Nanobody replacements against a bacterial DUF5655 domain-containing protein

Target sequence: MDINSFLNELLHELSQLDFIDRVDFHLEIITIKGRVFLKKELYFLEIYYNEQTGTTAFALIENRKRIWGIDYDNVKEWHEHPIENPEIHKAITNKSISEVLKELQKIYDSL

Starting nanobody (VHH) sequence: QVQLQESGGGLVQPGGSLRLSCAASGTGYISDEMGWYRQAPGKERELVASITFDSFISYAESVEGRFTISRDNVKNTLYLQMNSLKPEDTAMYYCRDQVKGSWGQGTQVTVSS

The two are predicted to dock like this:
């Protein structure tokens, strides 16, 4: 997926959520990086995408620590850092942006 | 143009430690996504550790718990701390800038009893 298609899908899915405060994204030639600030102000979602490597990262951050995440990289492929134990890499199937944000919604509701 | 130069390789006994460094030269700096690769004789080059920003870190299962990737943005340097080294870690180690696609020249790590 090119970075423009990724960003367009991401922004579309984010616009449908009612707990997003603001977004701050930066595009470079082949990468997207940024933060999605949540209405619970202790939290933001950190996002990274590289269209060349396919590296994809969604990390929920509380006080400079990742408390949950869903990532893809060429080493581990798709994996989750579950909220009950963020230090582990739990292998998962491929996730869409929509599926990741649905999981974020569930987590957000219990924060 | 950014050139990457690895250092810190050498000969070490099993159970030993080494710290590899990868520095950018010229007017450039290392990108947000960086990786350490290794290539053992007769094998393909493999990605063993990845870091994006200072938050998204991943390790190959064969090195997890023993290797630590880190970066210093002031010194513009990528690091790989390798502990509890095993003979199977013997390889040429390369850093790669995953945004620019540039490679270092490699540093040899040899683990032998």
């Amino acid at each position: 997926m090119d970075i423009n298609s990724f960003l367009n899908e991401l922004l579309h899915e984010l616009s449908q959520l009612d707990f997003i405060d603001r977004v701050d994204f930066h595009l470079e030639i082949i990468t997207i990086k940024g933060r999605v600030f949540l209405k619970k102000e202790l939290y933001f979602l950190e996002i990274y995408y590289n269209e060349q490597t396919g590296t994809t990262a969604f990390a929920l951050i509380e006080n400079r620590k990742r408390i949950w995440g869903i990532d893809y990289d060429n080493v581990k492929e798709w994996h989750e850092h579950p909220i009950e134990n963020p230090e582990i890499h739990k292998a998962i199937t491929n996730k869409s942006i929509s599926e990741v944000l649905k999981e974020l919604q569930k987590i957000y509701d219990s924060l | 143009q950014v050139q990457l130069q690895e250092s810190g390789g050498g000969l070490v006994q099993p159970g030993g430690s080494l710290r590899l460094s990868c520095a950018a030269s010229g007017t450039g700096y290392i990108s947000d996504e960086m990786g350490w690769y290794r290539q053992a004789p007769g094998k393909e080059r493999e990605l063993v550790a990845s870091i994006t920003f200072d938050s998204f870190i991943s390790y190959a299962e064969s090195v997890e718990g023993r290797f630590t990737i880190s970066r210093d943005n002031v010194k513009n340097t990528l690091y790989l701390q390798m502990n509890s080294l095993k003979p199977e870690d013997t390889a040429m180690y390369y850093c790669r800038d995953q945004v620019k696609g540039s490679w270092g020249q490699g540093t040899q790590v040899t683990v032998s009893s």

The site considered here consisted of several target strands and their adjoining loops, a surface with a mixture of charged, polar and hydrophobic residues. Structures and outcomes were all computed, not measured, with each effect obtained by comparing how a prediction model scored the interfaces. Each candidate was built on the best design so far, called the baseline, and compared with it. The first baseline was the starting nanobody, which had no reliable predicted position on the target. Replacements always refer to the nanobody, and numbering runs sequentially along each chain, not by an antibody scheme.

The first candidate, p.Asp32Gly/p.Glu33Leu, exchanged neighbouring acidic residues in CDR1, neither of which had assignable contacts. It ranked worse, and its placement remained uncertain. The loop had lost negative charge and gained flexibility, but neither replacement could be blamed individually.

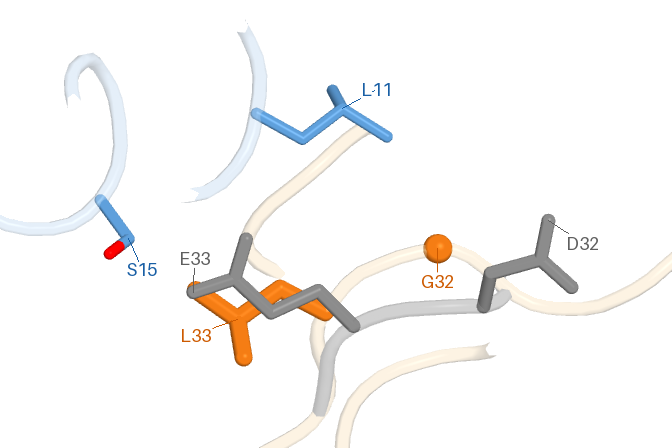
p.Asp32Gly/p.Glu33Leu near target Leu11 and Ser15, with the old binder laid onto the new pose (old side chains gray, new ones orange, target residues blue). Here and below, any dashes link polar atoms that lie close in one sampled model; the description keeps to bonds found in a majority of the models.

In CDR2, p.Ser58Pro replaced a small polar residue whose partners were likewise unknown. This candidate was inferior by the score and still lacked a dependable pose. Proline removes a hydroxyl and restricts the backbone, and either effect may have been unhelpful.

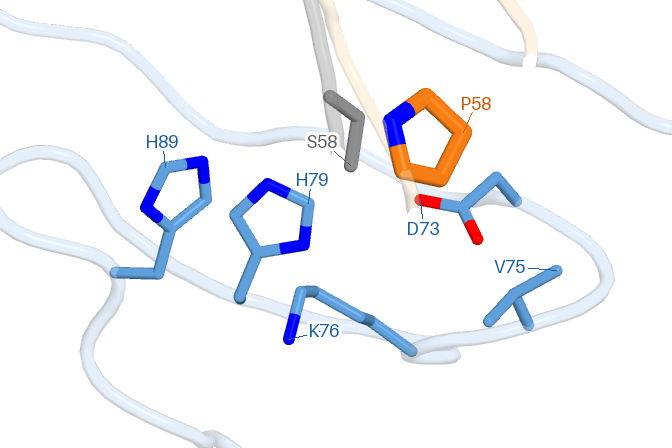
p.Ser58Pro with target Asp73, Val75, Lys76, His79 and His89.

With p.Phe53Glu, an aromatic CDR2 residue without defined contacts became acidic. Predicted binding was weaker. No clear pose emerged, so the contacts offered no explanation, although exchanging a ring for a carboxylate gives up much nonpolar surface.

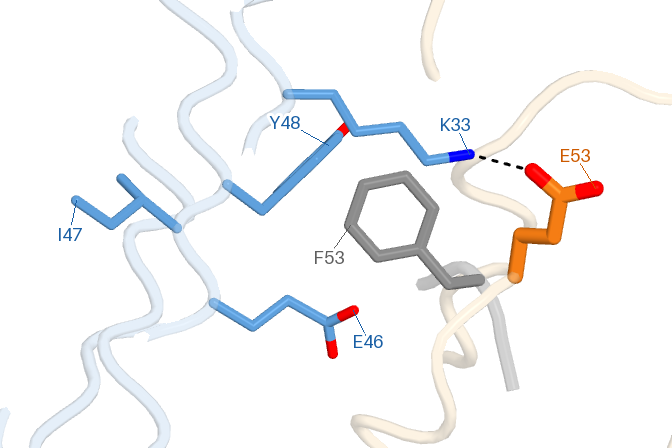
p.Phe53Glu with target Lys33, Glu46, Ile47 and Tyr48.

The adjacent CDR2 residue, also without assignable partners, was changed by p.Thr52Ile. The modelled interface improved, and the nanobody now took up a well-defined position, with Ile52 resting against target Tyr48 and Thr55. Isoleucine keeps the branched shape of threonine but is entirely nonpolar, which probably suited the tyrosine ring. This candidate became the baseline.

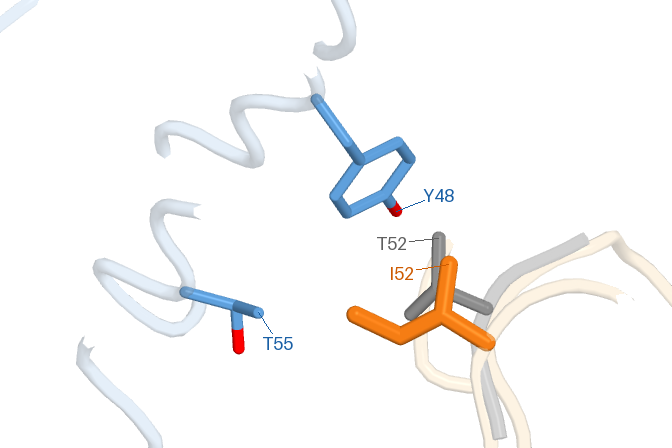
p.Thr52Ile with target Tyr48 and Thr55.

In that pose, nanobody Ser58 hydrogen-bonded to target Asp73 and lay against Val75. Its side chain was removed by p.Ser58Gly. The candidate ranked worse, and the pose became uncertain again. Loss of the hydrogen bond, perhaps together with a looser backbone, was a plausible cause.

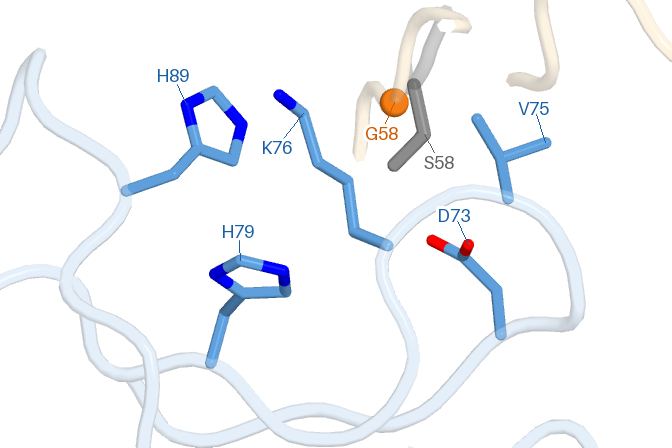
p.Ser58Gly with target Asp73, Val75, Lys76, His79 and His89.

The combination p.Ile52Trp/p.Tyr59Ser altered both the isoleucine on target Tyr48 and Thr55 and a CDR2 tyrosine that only grazed target Val75 and Lys76. The modelled interface deteriorated sharply, leaving no reliable placement. Tryptophan may have been too large for the space that isoleucine filled, though this candidate could not separate that from the loss of the tyrosine.

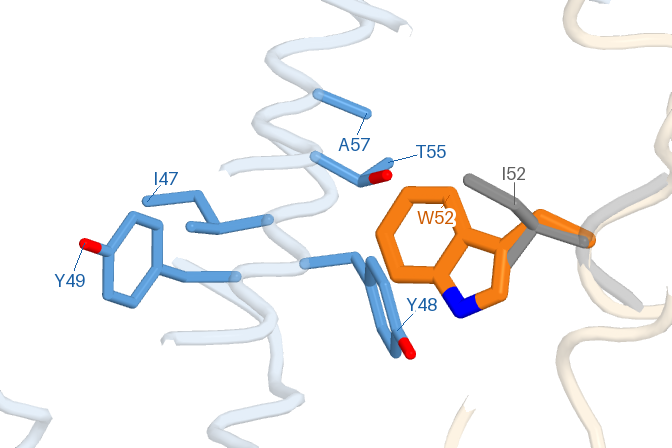
p.Ile52Trp with target Ile47, Tyr48, Tyr49, Thr55 and Ala57, the variant laid onto the earlier design's pose.

Next came p.Phe53Gly/p.Lys100Ser. Nanobody Phe53 had packed against target Lys33, Glu46 and Tyr48, whereas Lys100 in CDR3 had no consistent partner. The candidate was predicted to bind more weakly and could not be positioned with confidence. Losing the ring was the more obvious explanation, and agreed with the earlier glutamate result, but the CDR3 replacement may have contributed.

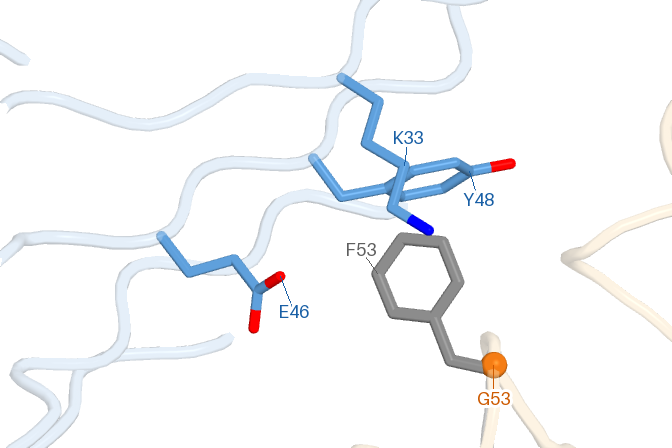
p.Phe53Gly with target Lys33, Glu46 and Tyr48.

The replacement p.Ser58His put an imidazole ring where serine had met target Asp73 and Val75. By the score it was inferior, and no dependable pose remained. Histidine can form hydrogen bonds, but its bulk and geometry may not have suited a spot occupied by a short side chain.

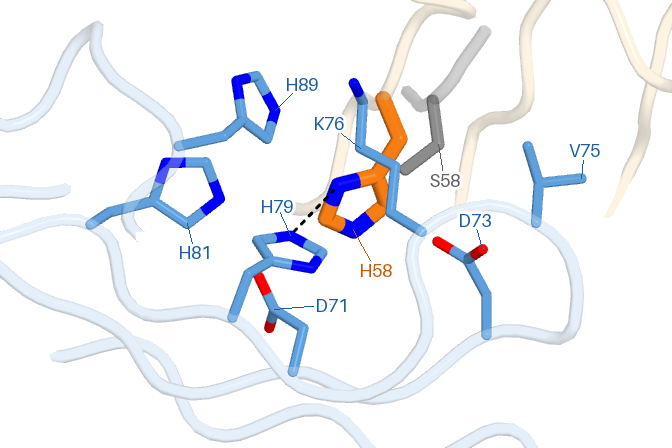
p.Ser58His with target Asp71, Asp73, Val75, Lys76, His79, His81 and His89.

Nanobody Glu33 formed hydrogen bonds with target Tyr48, Asn50 and Thr55, and also packed against the tyrosine and threonine. It was exchanged in p.Glu33Met, which ranked far worse and had no settled pose. Methionine has a similar reach but no carboxylate, suggesting that filling the space could not substitute for accepting hydrogen bonds from this polar cluster.

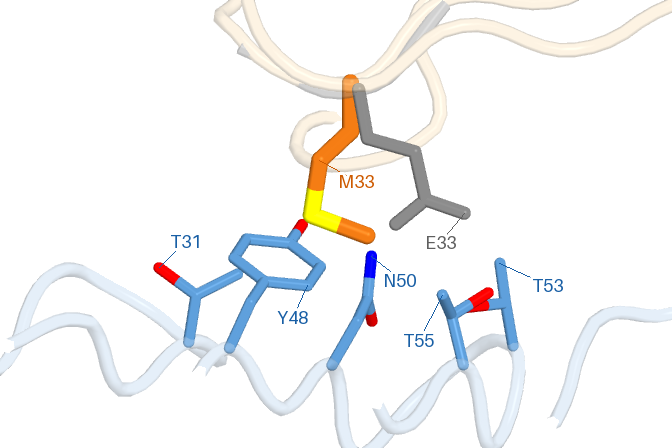
p.Glu33Met with target Thr31, Tyr48, Asn50, Thr53 and Thr55, the variant laid onto the earlier design's pose.

The candidate p.Glu33Thr/p.Phe56Ile changed the same glutamate along with a CDR2 phenylalanine that lay on target Ala57 and Ala59. Predicted binding was much weaker, and the placement was lost. Threonine is short and uncharged, while isoleucine offers less surface than a ring for covering small alanines. Since position 33 had already proved sensitive alone, the cost of changing Phe56 remained unknown.

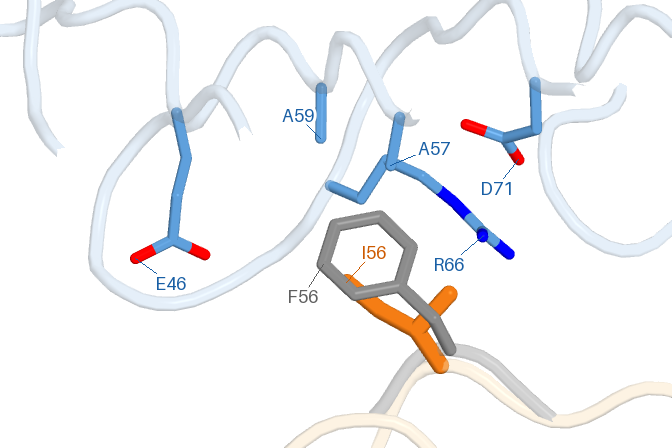
p.Phe56Ile with target Glu46, Ala57, Ala59, Arg66 and Asp71, the variant laid onto the earlier design's pose.

In p.Ser58Asp/p.Gly101Lys, the serine beside target Asp73 and Val75 became acidic, and a CDR3 glycine with no lasting target contact became basic. The modelled interface improved greatly, and the pose shifted. Asp58 formed a salt bridge with target Arg66 and both hydrogen-bonded to and packed against His89, despite lying near the like charge of Asp71. Lys101 found no steady partner.

The shift brought nanobody Asp32 onto target Tyr48, Phe56 onto target Ile47, and Asp54 close to the like-charged target Glu46. Nanobody Leu47 left target Asn74, Ile52 left target Thr55, and framework Glu64 lost its salt bridge with target Lys76. A short carboxylate meeting arginine and histidine was an attractive explanation for the gain, but the replacements had arrived together and neither could take sole credit. Both entered the baseline.

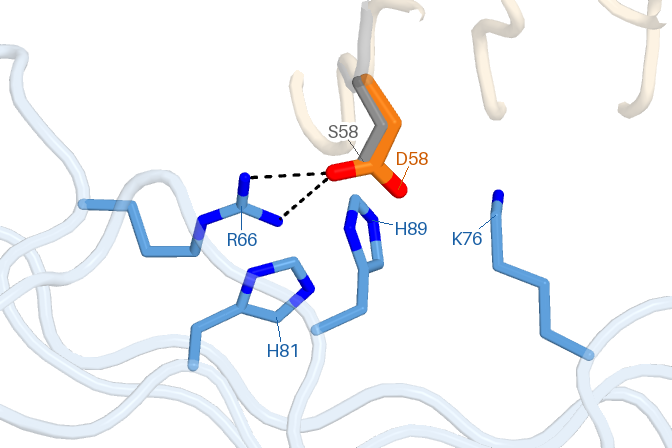
p.Ser58Asp with target Arg66, Lys76, His81 and His89, the old binder laid onto the new pose.

The CDR2 serine changed by p.Ser55Lys had been hydrogen-bonded to target Glu46. This candidate was predicted to bind more tightly and became the baseline. Lys55 packed against Glu46, without a salt bridge, and sat near the like charge of target Arg35. Nanobody Asp54 was no longer close to Glu46, while Phe56 lost a contact with target Phe58. Relief of the repulsion between the acids, along with the packing of the longer side chain, may have outweighed these costs.

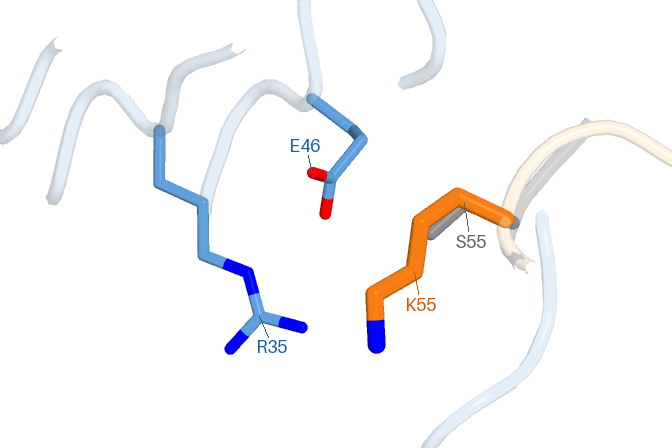
p.Ser55Lys with target Arg35 and Glu46.

On this baseline, p.Ile52Trp was tried alone, replacing an isoleucine that now touched only target Tyr48. It ranked far worse, with no trustworthy pose. Tryptophan was therefore damaging even with nanobody Tyr59 intact, supporting the inference that this position suited a compact hydrophobic group and had little room for a large ring system.

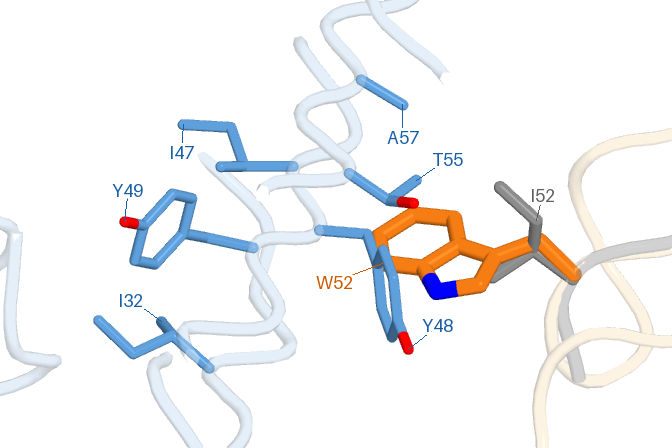
p.Ile52Trp with target Ile32, Ile47, Tyr48, Tyr49, Thr55 and Ala57, the variant laid onto the earlier design's pose.

The pair p.Glu33Tyr/p.Phe53Val changed residues that shared target Tyr48. Glu33 by now hydrogen-bonded to target Tyr48, Asn50, Thr53 and Thr55, and Phe53 lay against target Lys33 and Tyr48. The candidate was far inferior by the score and had no defined position on the target. A bulky phenol was unlikely to reproduce the carboxylate's bonds, and valine would cover less than phenylalanine, but their shares of the loss could not be separated.

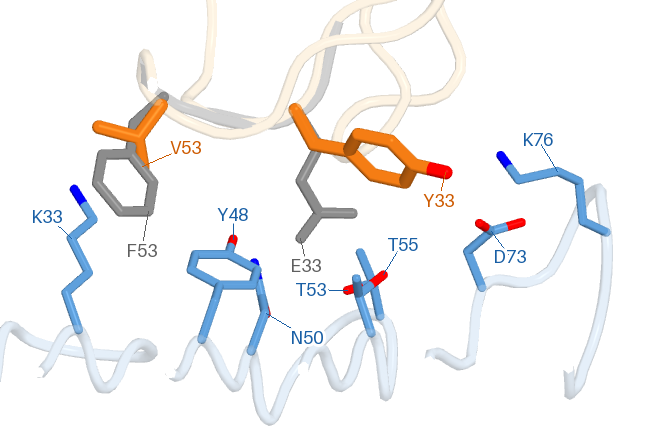
p.Glu33Tyr/p.Phe53Val with target Lys33, Tyr48, Asn50, Thr53, Thr55, Asp73 and Lys76, the variant laid onto the earlier design's pose.

With p.Asp58Tyr, an aromatic residue replaced the aspartate that engaged target Arg66 and His89. The modelled interface deteriorated markedly. Tyr58 packed against target Lys76 and His89, and nanobody Ser50 gained a hydrogen bond to Lys76, but the salt bridge and the hydrogen bond to His89 were gone. The new contacts apparently did not compensate, which suggested that the short acidic side chain mattered in its own right.

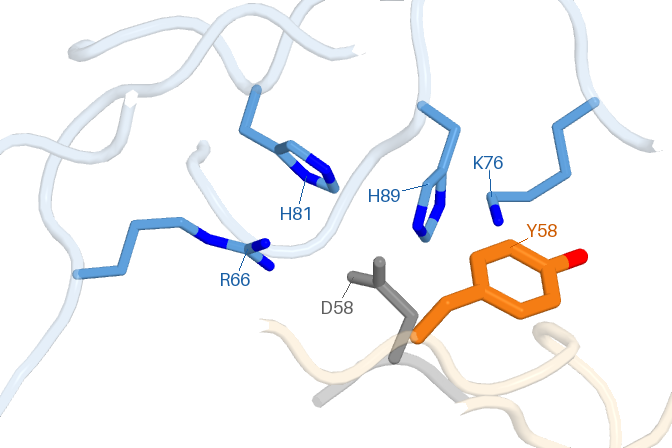
p.Asp58Tyr with target Arg66, Lys76, His81 and His89.

The replacement p.Glu33Gln turned the carboxylate bonded to target Tyr48, Asn50, Thr53 and Thr55 into an amide of almost the same size. This candidate was predicted to bind much more weakly, and its pose was unresolved. Glutamine removes the charge and swaps an accepting oxygen for a donating group. Together with the methionine, threonine and tyrosine variants, this suggested that the target's hydroxyl and amide groups favored the carboxylate itself.

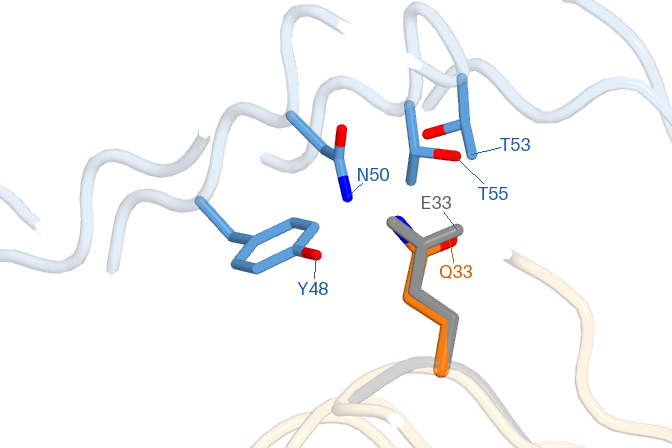
p.Glu33Gln with target Tyr48, Asn50, Thr53 and Thr55, the variant laid onto the earlier design's pose.

In CDR3, p.Lys101Met removed the charge from a residue that had no persistent target contact. The candidate ranked far worse. Met101 had no steady partner either, although nanobody Glu33 and Val99 both lost their packing against target Thr53. Direct contacts at position 101 did not explain the size of the effect. The lysine may have acted through loop conformation or overall charge, and so may also have contributed to the earlier gain alongside Asp58.

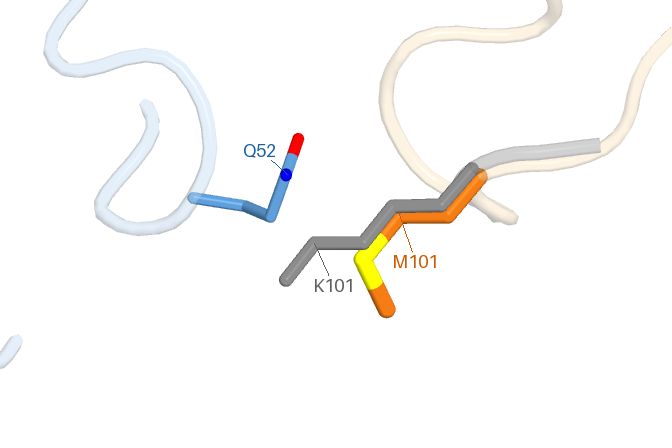
p.Lys101Met with target Gln52, the old binder laid onto the new pose.

The best design overall was p.Thr52Ile/p.Ser55Lys/p.Ser58Asp/p.Gly101Lys. It ranked far better than the starting nanobody and had a confidently predicted interface.

Final sequence: QVQLQESGGGLVQPGGSLRLSCAASGTGYISDEMGWYRQAPGKERELVASIIFDKFIDYAESVEGRFTISRDNVKNTLYLQMNSLKPEDTAMYYCRDQVKKSWGQGTQVTVSS

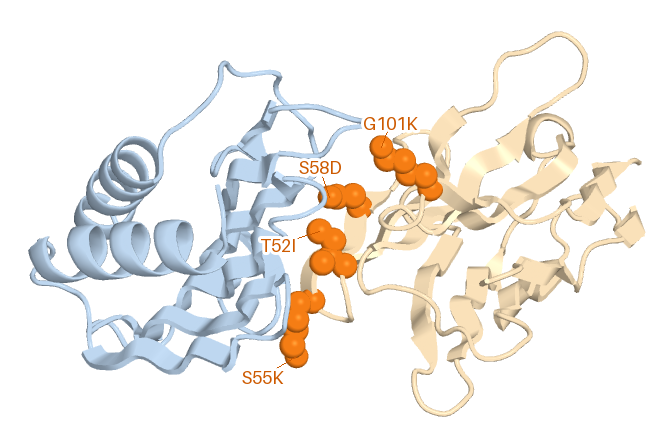
The whole final complex, with the target pale blue, the binder pale orange and the side chains that differ from the start shown as orange spheres.

Overall, the predictions favored a binder that surrounded target Tyr48 and placed carboxylates at separate polar anchors. Nanobody position 33 called for glutamate, reaching target Tyr48, Asn50, Thr53 and Thr55, and position 58 for aspartate, facing target Arg66 and His89. Between them, the favored residues were a compact hydrophobic isoleucine at 52 and a phenylalanine at 53, both against Tyr48. Nanobody Phe56 covered target Glu46, Ile47, Tyr48, Ala57 and Ala59, and Asp32 formed a salt bridge with target Lys33, though neither was tested alone. Lysine was preferred to serine at 55, beside target Glu46, and to methionine at 101, for reasons the contacts left open.

The predictions argued against neutral replacements at nanobody position 33, even glutamine, against tryptophan at 52, and against giving up the ring at 53. At 58 they disfavored proline, glycine and the larger histidine and tyrosine. Some nearby like charges were tolerated in the best design, and a residue without steady target contacts was not necessarily safe to replace.